Designing a nanobody against thymidylate kinase

The target was a bacterial thymidylate kinase.

Target sequence: MLIAFEGIDGSGKTTQAKKLYEYLKQKGYFVSLYREPGGTKVGEVLREILLTEELDERTELLLFEASRSKLIEEKIIPDLKRDKVVILDRFVLSTIAYQGYGKGLDVEFIKNLNEFATRGVKPDITLLLDIPVDIALRRLKEKNRFENKEFLEKVRKGFLELAKEEENVVVIDASGEEEEVFKEILRALSGVLRV

Starting nanobody: EVQLVESGGGLVQAGGSLRLSCAASGFTISVFDTTWYRQAPGKEREWVAAILSDGSTNYADSVKGRFTISRDNSKNTVYLQMNSLKPEDTAVYYCNVYRSIFPDLYAEYWGQGTQVTVSS

Computed backbone of the complex, before any changes:
Amino acid sequence: MLIAFEGIDGSGKTTQAKKLYEYLKQKGYFVSLYREPGGTKVGEVLREILLTEELDERTELLLFEASRSKLIEEKIIPDLKRDKVVILDRFVLSTIAYQGYGKGLDVEFIKNLNEFATRGVKPDITLLLDIPVDIALRRLKEKNRFENKEFLEKVRKGFLELAKEEENVVVIDASGEEEEVFKEILRALSGVLRV
Amino acid sequence: EVQLVESGGGLVQAGGSLRLSCAASGFTISVFDTTWYRQAPGKEREWVAAILSDGSTNYADSVKGRFTISRDNSKNTVYLQMNSLKPEDTAVYYCNVYRSIFPDLYAEYWGQGTQVTVSS
């Protein structure tokens, strides 16, 4: 079982992914939680480069895909063969939304890179945590963080367009309270897991 | 090694000017959002001015029109030009840099602070 969490900055995605991880462990599932980029020795080196170096958008994209390829081969495929529940905090939709819709790279080319890097592995369900950008910016500002509104609007639009095109994407209204959002996540999973 | 070093603080009379510098080493400052904070004795740290990686700027209401934030990429340095200084601008000024590609893919660095004292 492969579950992906997606959403813009300020959506509460990481909090909800961690809550689900703990919840499923308490239910007796064998569960893994991975982050992208990272999750492997190679992936963590690539993560540091992405954070500290000035990179053009094309190089940045290729590094994300390289980290993904390594994580798929080293962790995700073996875990799925062992019948684990694998939770991803961001996956292929994030790359398309941020690098494609946000930064203007060719969306169809990114989709082809994703197919190559993932070896055709797809989530059984993708949980898109959607919030209005103004709410996301307010949450970020409360943590003394700032983000370009126009950029986040492009990224959010990208996620919503992808949700219409891609199978097994469930859009969750993440503007509410943390516990109410978690209930909606469990409700969405009731069709694929015993929750 | 990652470092941020503030400089340019000092004692100045009201109505005067100072230019603070935040020099980065071990990373490229232009890919980060840079924020100046200040903290007066017995008060909480407050946000002053920011320059985002895209070059856009933001200012707290208390400093608009008096302070200007800028970046020189060739020197890997961010500046805060402070004009028309008031005694209430007296504080330790801190430089913060932040970059987030995703909520769980981020880096944040703080400088040591530089003292600004404005005498009446």
């Amino acid at each position: 079982m492969l579950i992906a969490f997606e959403g813009i900055d300020g959506s509460g995605k990481t909090t909800q992914a961690k809550k689900l991880y703990e919840y499923l462990k308490q239910k007796g599932y064998f569960v893994s939680l991975y982050r992208e980029p990272g999750g492997t020795k190679v992936g963590e080196v690539l993560r540091e480069i992405l954070l500290t170096e000035e990179l053009d958008e094309r190089t940045e994209l290729l590094l994300f895909e390289a980290s993904r390829s390594k994580l798929i081969e080293e962790k995700i495929i073996p875990d799925l063969k062992r019948d684990k529940v694998v939770i991803l905090d961001r996956f292929v939709l994030s790359t398309i939304a941020y690098q494609g819709y946000g930064k203007g790279l060719d969306v169809e080319f990114i989709k082809n890179l994703n197919e190559f890097a993932t070896r055709g592995v797809k989530p059984d369900i993708t949980l898109l945590l959607d919030i209005p950008v103004d709410i996301a910016l307010r949450r970020l500002k409360e943590k003394n963080r700032f983000e370009n509104k126009e950029f986040l609007e492009k990224v959010r639009k990208g996620f919503l367009e992808l949700a219409k095109e891609e199978e097994n994407v469930v859009v969750i209204d993440a503007s509410g309270e943390e516990e109410e959002v978690f209930k909606e996540i469990l409700r969405a999973l009731s069709g694929v897991l015993r929750v | 090694e990652v470092q941020l070093v503030e400089s340019g603080g000092g004692l100045v009379q009201a109505g005067g000017s100072l230019r603070l510098s935040c020099a980065a080493s071990g990373f490229t400052i232009s890919v980060f959002d840079t924020t100046w904070y200040r903290q007066a004795p017995g008060k909480e740290r407050e946000w002053v001015a920011a320059i985002l990686s895209d070059g856009s700027t933001n200012y707290a209401d208390s400093v608009k029109g008096r302070f200007t934030i800028s970046r020189d990429n060739s020197k890997n340095t961010v500046y805060l030009q402070m004009n028309s200084l008031k005694p209430e601008d007296t504080a330790v000024y801190y430089c913060n840099v932040y970059r987030s590609i995703f909520p769980d893919l981020y880096a944040e660095y703080w400088g040591q602070g530089t003292q600004v004292t404005v005498s009446s």

All structures and outcomes described here were computed, so they are plausible predictions that no measurement has confirmed.

The first variant changed isoleucine 101 to proline in the nanobody's CDR3 loop, where the isoleucine rested against the target's Leu50 and Phe64. The substitution was predicted to be roughly affinity-neutral. Proline touched target Leu51 instead, and nearby binder residues gained contacts while binder Glu108 lost a salt bridge. These changes may have offset one another. The starting design remained the parent sequence, the best so far and the basis for the next variant.

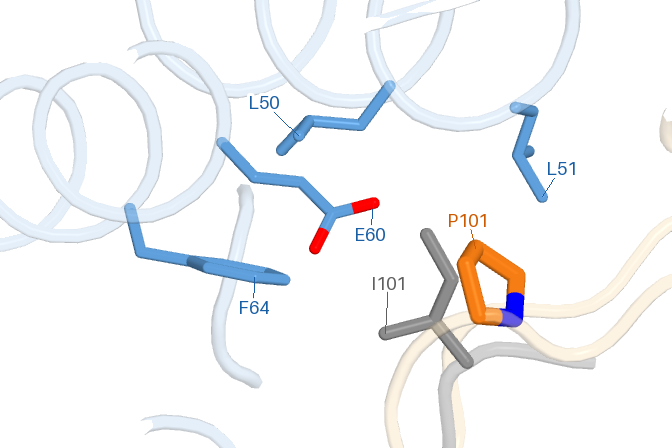
Isoleucine 101 to proline beside target Leu50, Leu51 and Phe64, with the old side chain in gray, the new one in orange and target residues in blue. Dashes in these pictures mark polar contacts in a single prediction; some don't hold up in repeat predictions, and the text doesn't count them.

Next came serine 100 to tyrosine, at a CDR3 position that only grazed target Asp9. With this substitution, the binder was expected to bind less tightly. The variant could not be placed reliably on the target, so crowding by the large ring is only a guess.

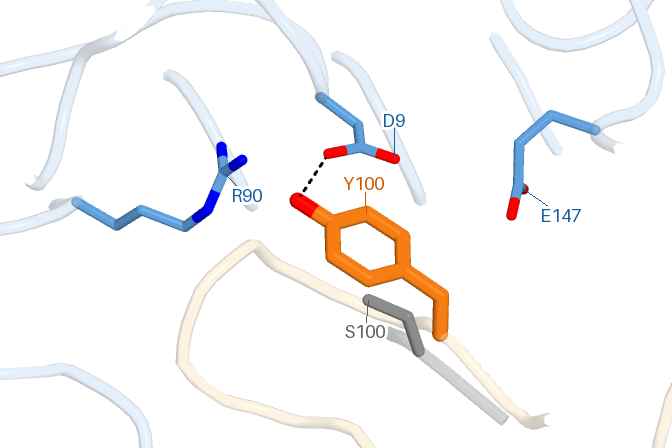
Serine 100 to tyrosine, with target Asp9, Arg90 and Glu147.

Another CDR3 variant combined aspartate 104 to glycine with tyrosine 109 to glycine. Asp104 had a backbone hydrogen bond with target Arg47 and lay near the similarly charged Asp89, while Tyr109 brushed target Thr52. The model predicted impaired binding. No dependable arrangement of the complex emerged. Glycines may have made the loop too flexible, but neither substitution could be blamed individually.

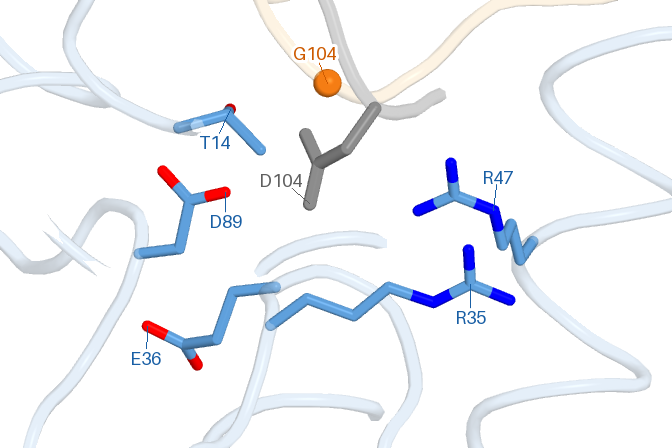
Aspartate 104 to glycine, with target Thr14, Arg47 and Asp89.

Proline 103 to glutamate replaced a CDR3 residue that sat against target Asp9. It was predicted to be strongly affinity-enhancing, and the variant became the parent sequence. Glu103 formed a salt bridge with target Lys143, touched Leu140 and hydrogen-bonded to the backbone of Gly10. It also made a backbone hydrogen bond with target Asp9. Glutamate offers both a carboxylate and the backbone NH that proline lacks, and the added interactions probably outweighed the cost of approaching a like charge on Asp9.

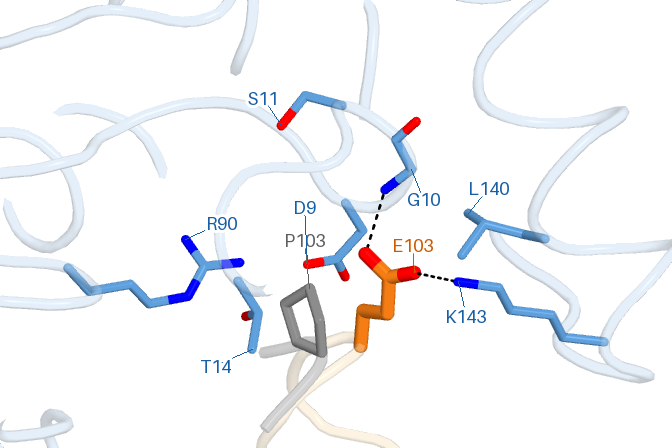
Proline 103 to glutamate, with target Asp9, Gly10, Leu140 and Lys143.

Leucine 105 to glycine was then paired with tyrosine 109 to asparagine, both in CDR3. Leu105 nestled among target Pro37, Arg47, Leu51 and Phe64, whereas Tyr109 only skimmed target Glu48 and Thr52. With this pair, the binder was expected to bind far less tightly. Gly105 hardly reached the target and Asn109 made no lasting contact. Framework contacts appeared, but the CDR1 loop lost contacts with target Thr52. Emptying the leucine's largely hydrophobic site was a plausible cause, though this variant did not isolate it.

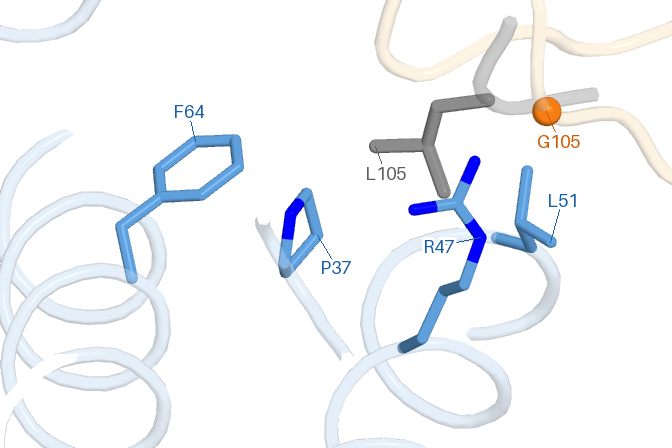
Leucine 105 to glycine, with target Pro37, Arg47, Leu51 and Phe64.

The next variant changed valine 31 to isoleucine in CDR1 and glutamate 103 to proline in CDR3. Val31 touched target Glu54, and Glu103 engaged target Asp9, Gly10, Leu140 and Lys143. The model indicated impaired binding. Ile31 reached target Glu53 as well as Glu54, while Pro103 leaned on target Asp9 and Arg90 without the glutamate's polar bonds. Given the earlier result at position 103 alone, the proline was the likelier cause.

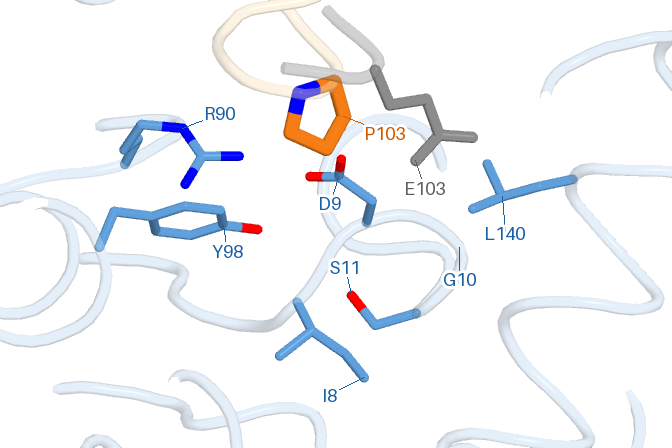
Glutamate 103 to proline, with target Asp9, Gly10, Arg90 and Leu140.

Glutamate 103 to asparagine put a shorter, neutral side chain in place of the one paired with target Lys143. The prediction classed it as affinity-reducing. Asn103 kept the backbone hydrogen bond and packing with target Asp9 but lost Gly10, Leu140 and Lys143. This suggested that a backbone NH was not enough, and that glutamate's reach and charge mattered too.

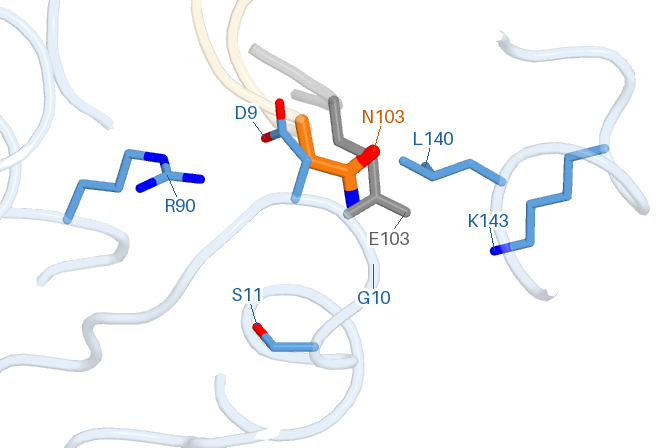
Glutamate 103 to asparagine, with target Asp9, Gly10, Leu140 and Lys143.

Tyrosine 98 to arginine and phenylalanine 102 to arginine came together in CDR3. Tyr98 lay against target Arg145 and hydrogen-bonded to it, while Phe102 contacted the target's Phe64, Arg90 and its own Tyr98. With both arginines, the binder was expected to bind more tightly, and this became the parent sequence. Arg98 hydrogen-bonded to the backbone of target Asn144, and Arg102 to that of target Glu36. Arg102 still touched target Tyr98 and Arg90, despite the latter's positive charge, and binder Tyr106 took up contact with target Arg145. Arginine's long reach toward backbone carbonyls may explain the gain, but the credit could not be divided.

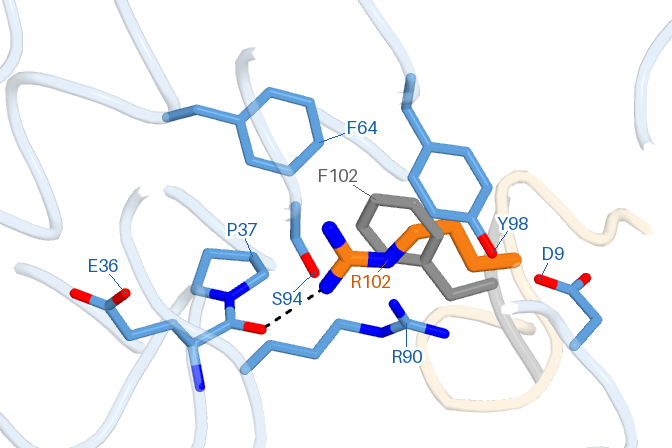
Phenylalanine 102 to arginine, with target Glu36, Phe64, Arg90 and Tyr98.

In CDR1, phenylalanine 27 to leucine replaced a ring that rested on target Thr52. The model predicted improved binding, and the substitution joined the parent sequence. Leu27 kept that contact, and binder Phe32 now settled against the same threonine. The smaller side chain perhaps let CDR1 fit more closely around it.

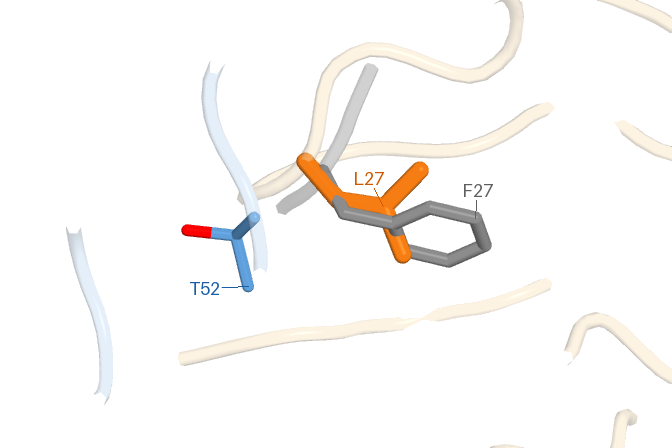
Phenylalanine 27 to leucine, with target Thr52.

Leucine 105 to proline altered the CDR3 residue seated among target Pro37, Arg47, Leu51 and Phe64. The computed effect was strongly affinity-reducing. Pro105 kept the other partners but no longer reached Phe64. Neighboring binder Asp104 lost its salt bridge to target Lys13 and traded its backbone hydrogen bond with target Arg47 for a salt bridge. The short, rigid proline probably underfilled the site and bent the loop, consistent with the earlier variant carrying glycine here.

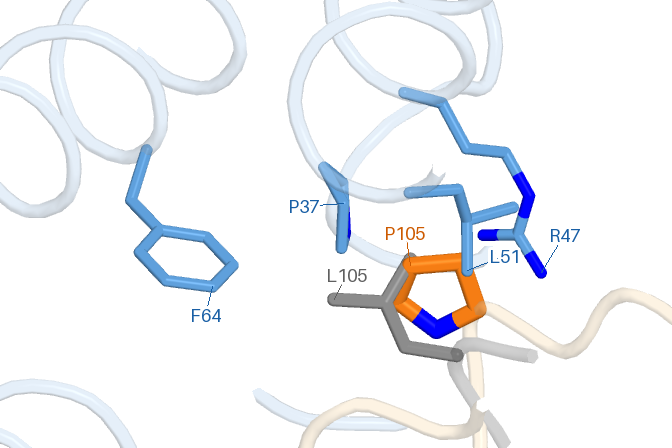
Leucine 105 to proline, with target Pro37, Arg47, Leu51 and Phe64.

Phenylalanine 32 to histidine changed the CDR1 ring lying against target Thr52. With histidine there, the binder was expected to bind much less tightly. His32 found no stable partner and the nanobody shifted. Binder Leu27 and Thr28 let go of target Thr52, while framework residues met target Lys141, Asn144 and Phe146. The smaller, more polar ring apparently could not support the packing that held CDR1 in place.

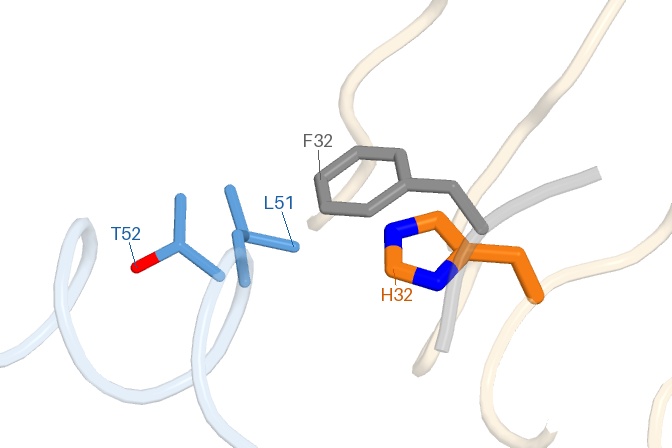
Phenylalanine 32 to histidine, with target Leu51 and Thr52.

Serine 100 to arginine was combined with arginine 102 to asparagine in CDR3. Ser100 by now hydrogen-bonded to target Glu147, and Arg102 contacted target Glu36, Arg90 and Tyr98. The model pointed to impaired binding. Arg100 lost the serine's bond and pressed against the like-charged target Arg145, while Asn102 made only glancing contact with target Asp9 and Arg90. Repulsion at one position, lost reach at the other, or both could have been responsible.

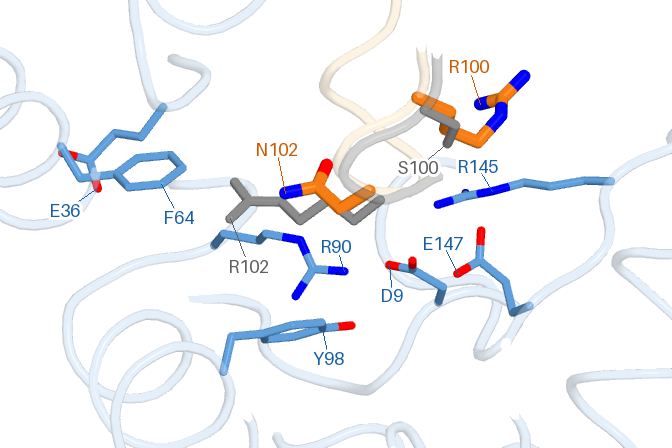
Serine 100 to arginine and arginine 102 to asparagine, with target Glu36, Arg90, Arg145 and Glu147.

Arginine 102 to serine, made alone, replaced the side chain that reached the backbone of target Glu36 and lay along Arg90 and Tyr98. It was predicted to be sharply affinity-reducing. Ser102 retained only the contact with target Arg90. Since phenylalanine and arginine both reached target Tyr98, whereas asparagine and serine did not, this position seemed to need a large side chain.

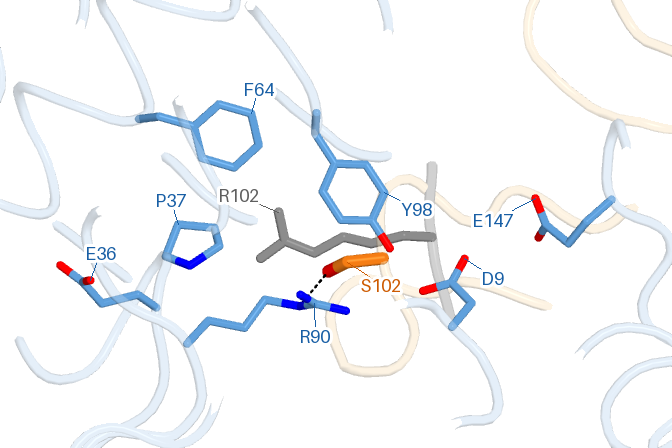
Arginine 102 to serine, with target Glu36, Arg90 and Tyr98.

Tyrosine 106 to isoleucine came with alanine 107 to glycine, at CDR3 positions touching target Arg145 and Leu51, respectively. With these substitutions, the binder was expected to bind less tightly. Ile106 still met Arg145, but Gly107 scarcely reached Leu51, and binder Ile101 lost contact with target Leu50. Aromatic rings pair well with arginine and alanine's methyl group suits leucine, so either loss may have mattered.

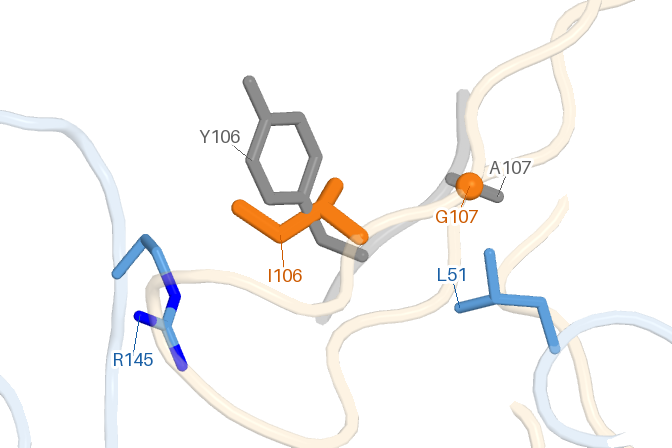
Tyrosine 106 to isoleucine and alanine 107 to glycine, with target Leu51 and Arg145.

Glutamate 103 to proline was then made on its own, at the CDR3 residue that still engaged target Asp9, Gly10, Leu140 and Lys143. The model predicted severely impaired binding. Pro103 touched target Asp9, Tyr98, Glu147 and Leu152 and made a backbone hydrogen bond with Arg145. These contacts apparently could not replace the glutamate's salt bridge and hydrogen bonds, in line with the other variants at this position.

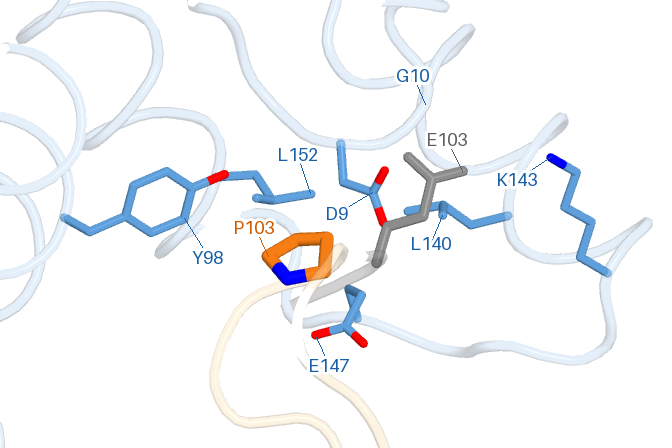
Glutamate 103 to proline, with target Asp9, Gly10, Tyr98, Lys143 and Glu147.

The best design overall carried phenylalanine 27 to leucine, tyrosine 98 to arginine, phenylalanine 102 to arginine and proline 103 to glutamate. It was predicted to bind far better than the starting nanobody, and its interface was modelled with confidence.

Final nanobody: EVQLVESGGGLVQAGGSLRLSCAASGLTISVFDTTWYRQAPGKEREWVAAILSDGSTNYADSVKGRFTISRDNSKNTVYLQMNSLKPEDTAVYYCNVRRSIREDLYAEYWGQGTQVTVSS

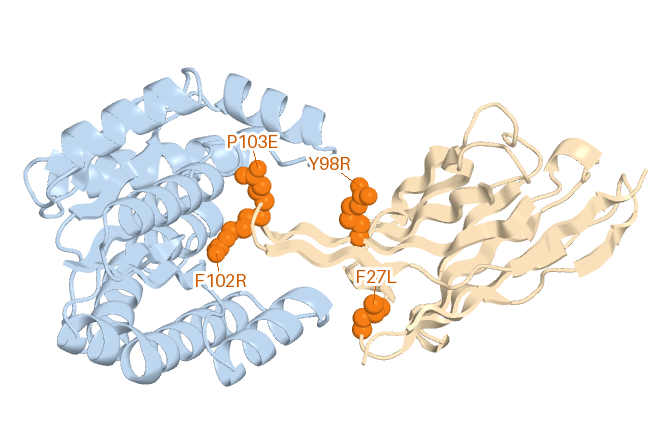
The final complex, with the target in pale blue, the binder in pale orange and side chains that differ from the start as orange spheres.

For this target, the predictions favored an interface carried mainly by CDR3. The clearest preference was for glutamate at binder position 103, long enough and suitably charged to reach target Lys143 while bonding to the loop at Asp9 and Gly10. Position 102 favored a large side chain against target Arg90 and Tyr98, although arginine's advantage over phenylalanine was seen only together with binder Arg98. Position 105 favored a hydrophobic leucine reaching target Leu51 and Phe64. Binder Asp104 added salt bridges to target Lys13 and Arg90, and binder Arg99 bonded to the target backbone at Leu50, Leu51 and Glu53, though neither was varied alone.

In CDR1, the predictions favored hydrophobic packing around target Thr52, with leucine at 27 and phenylalanine at 32 beside the backbone hydrogen bond from binder Thr28. They argued against proline at 103 or 105, a small residue at 102, histidine at 32 and tyrosine at 100. Every variant that introduced glycine into CDR3 also had weaker predicted binding, though each carried more than one substitution.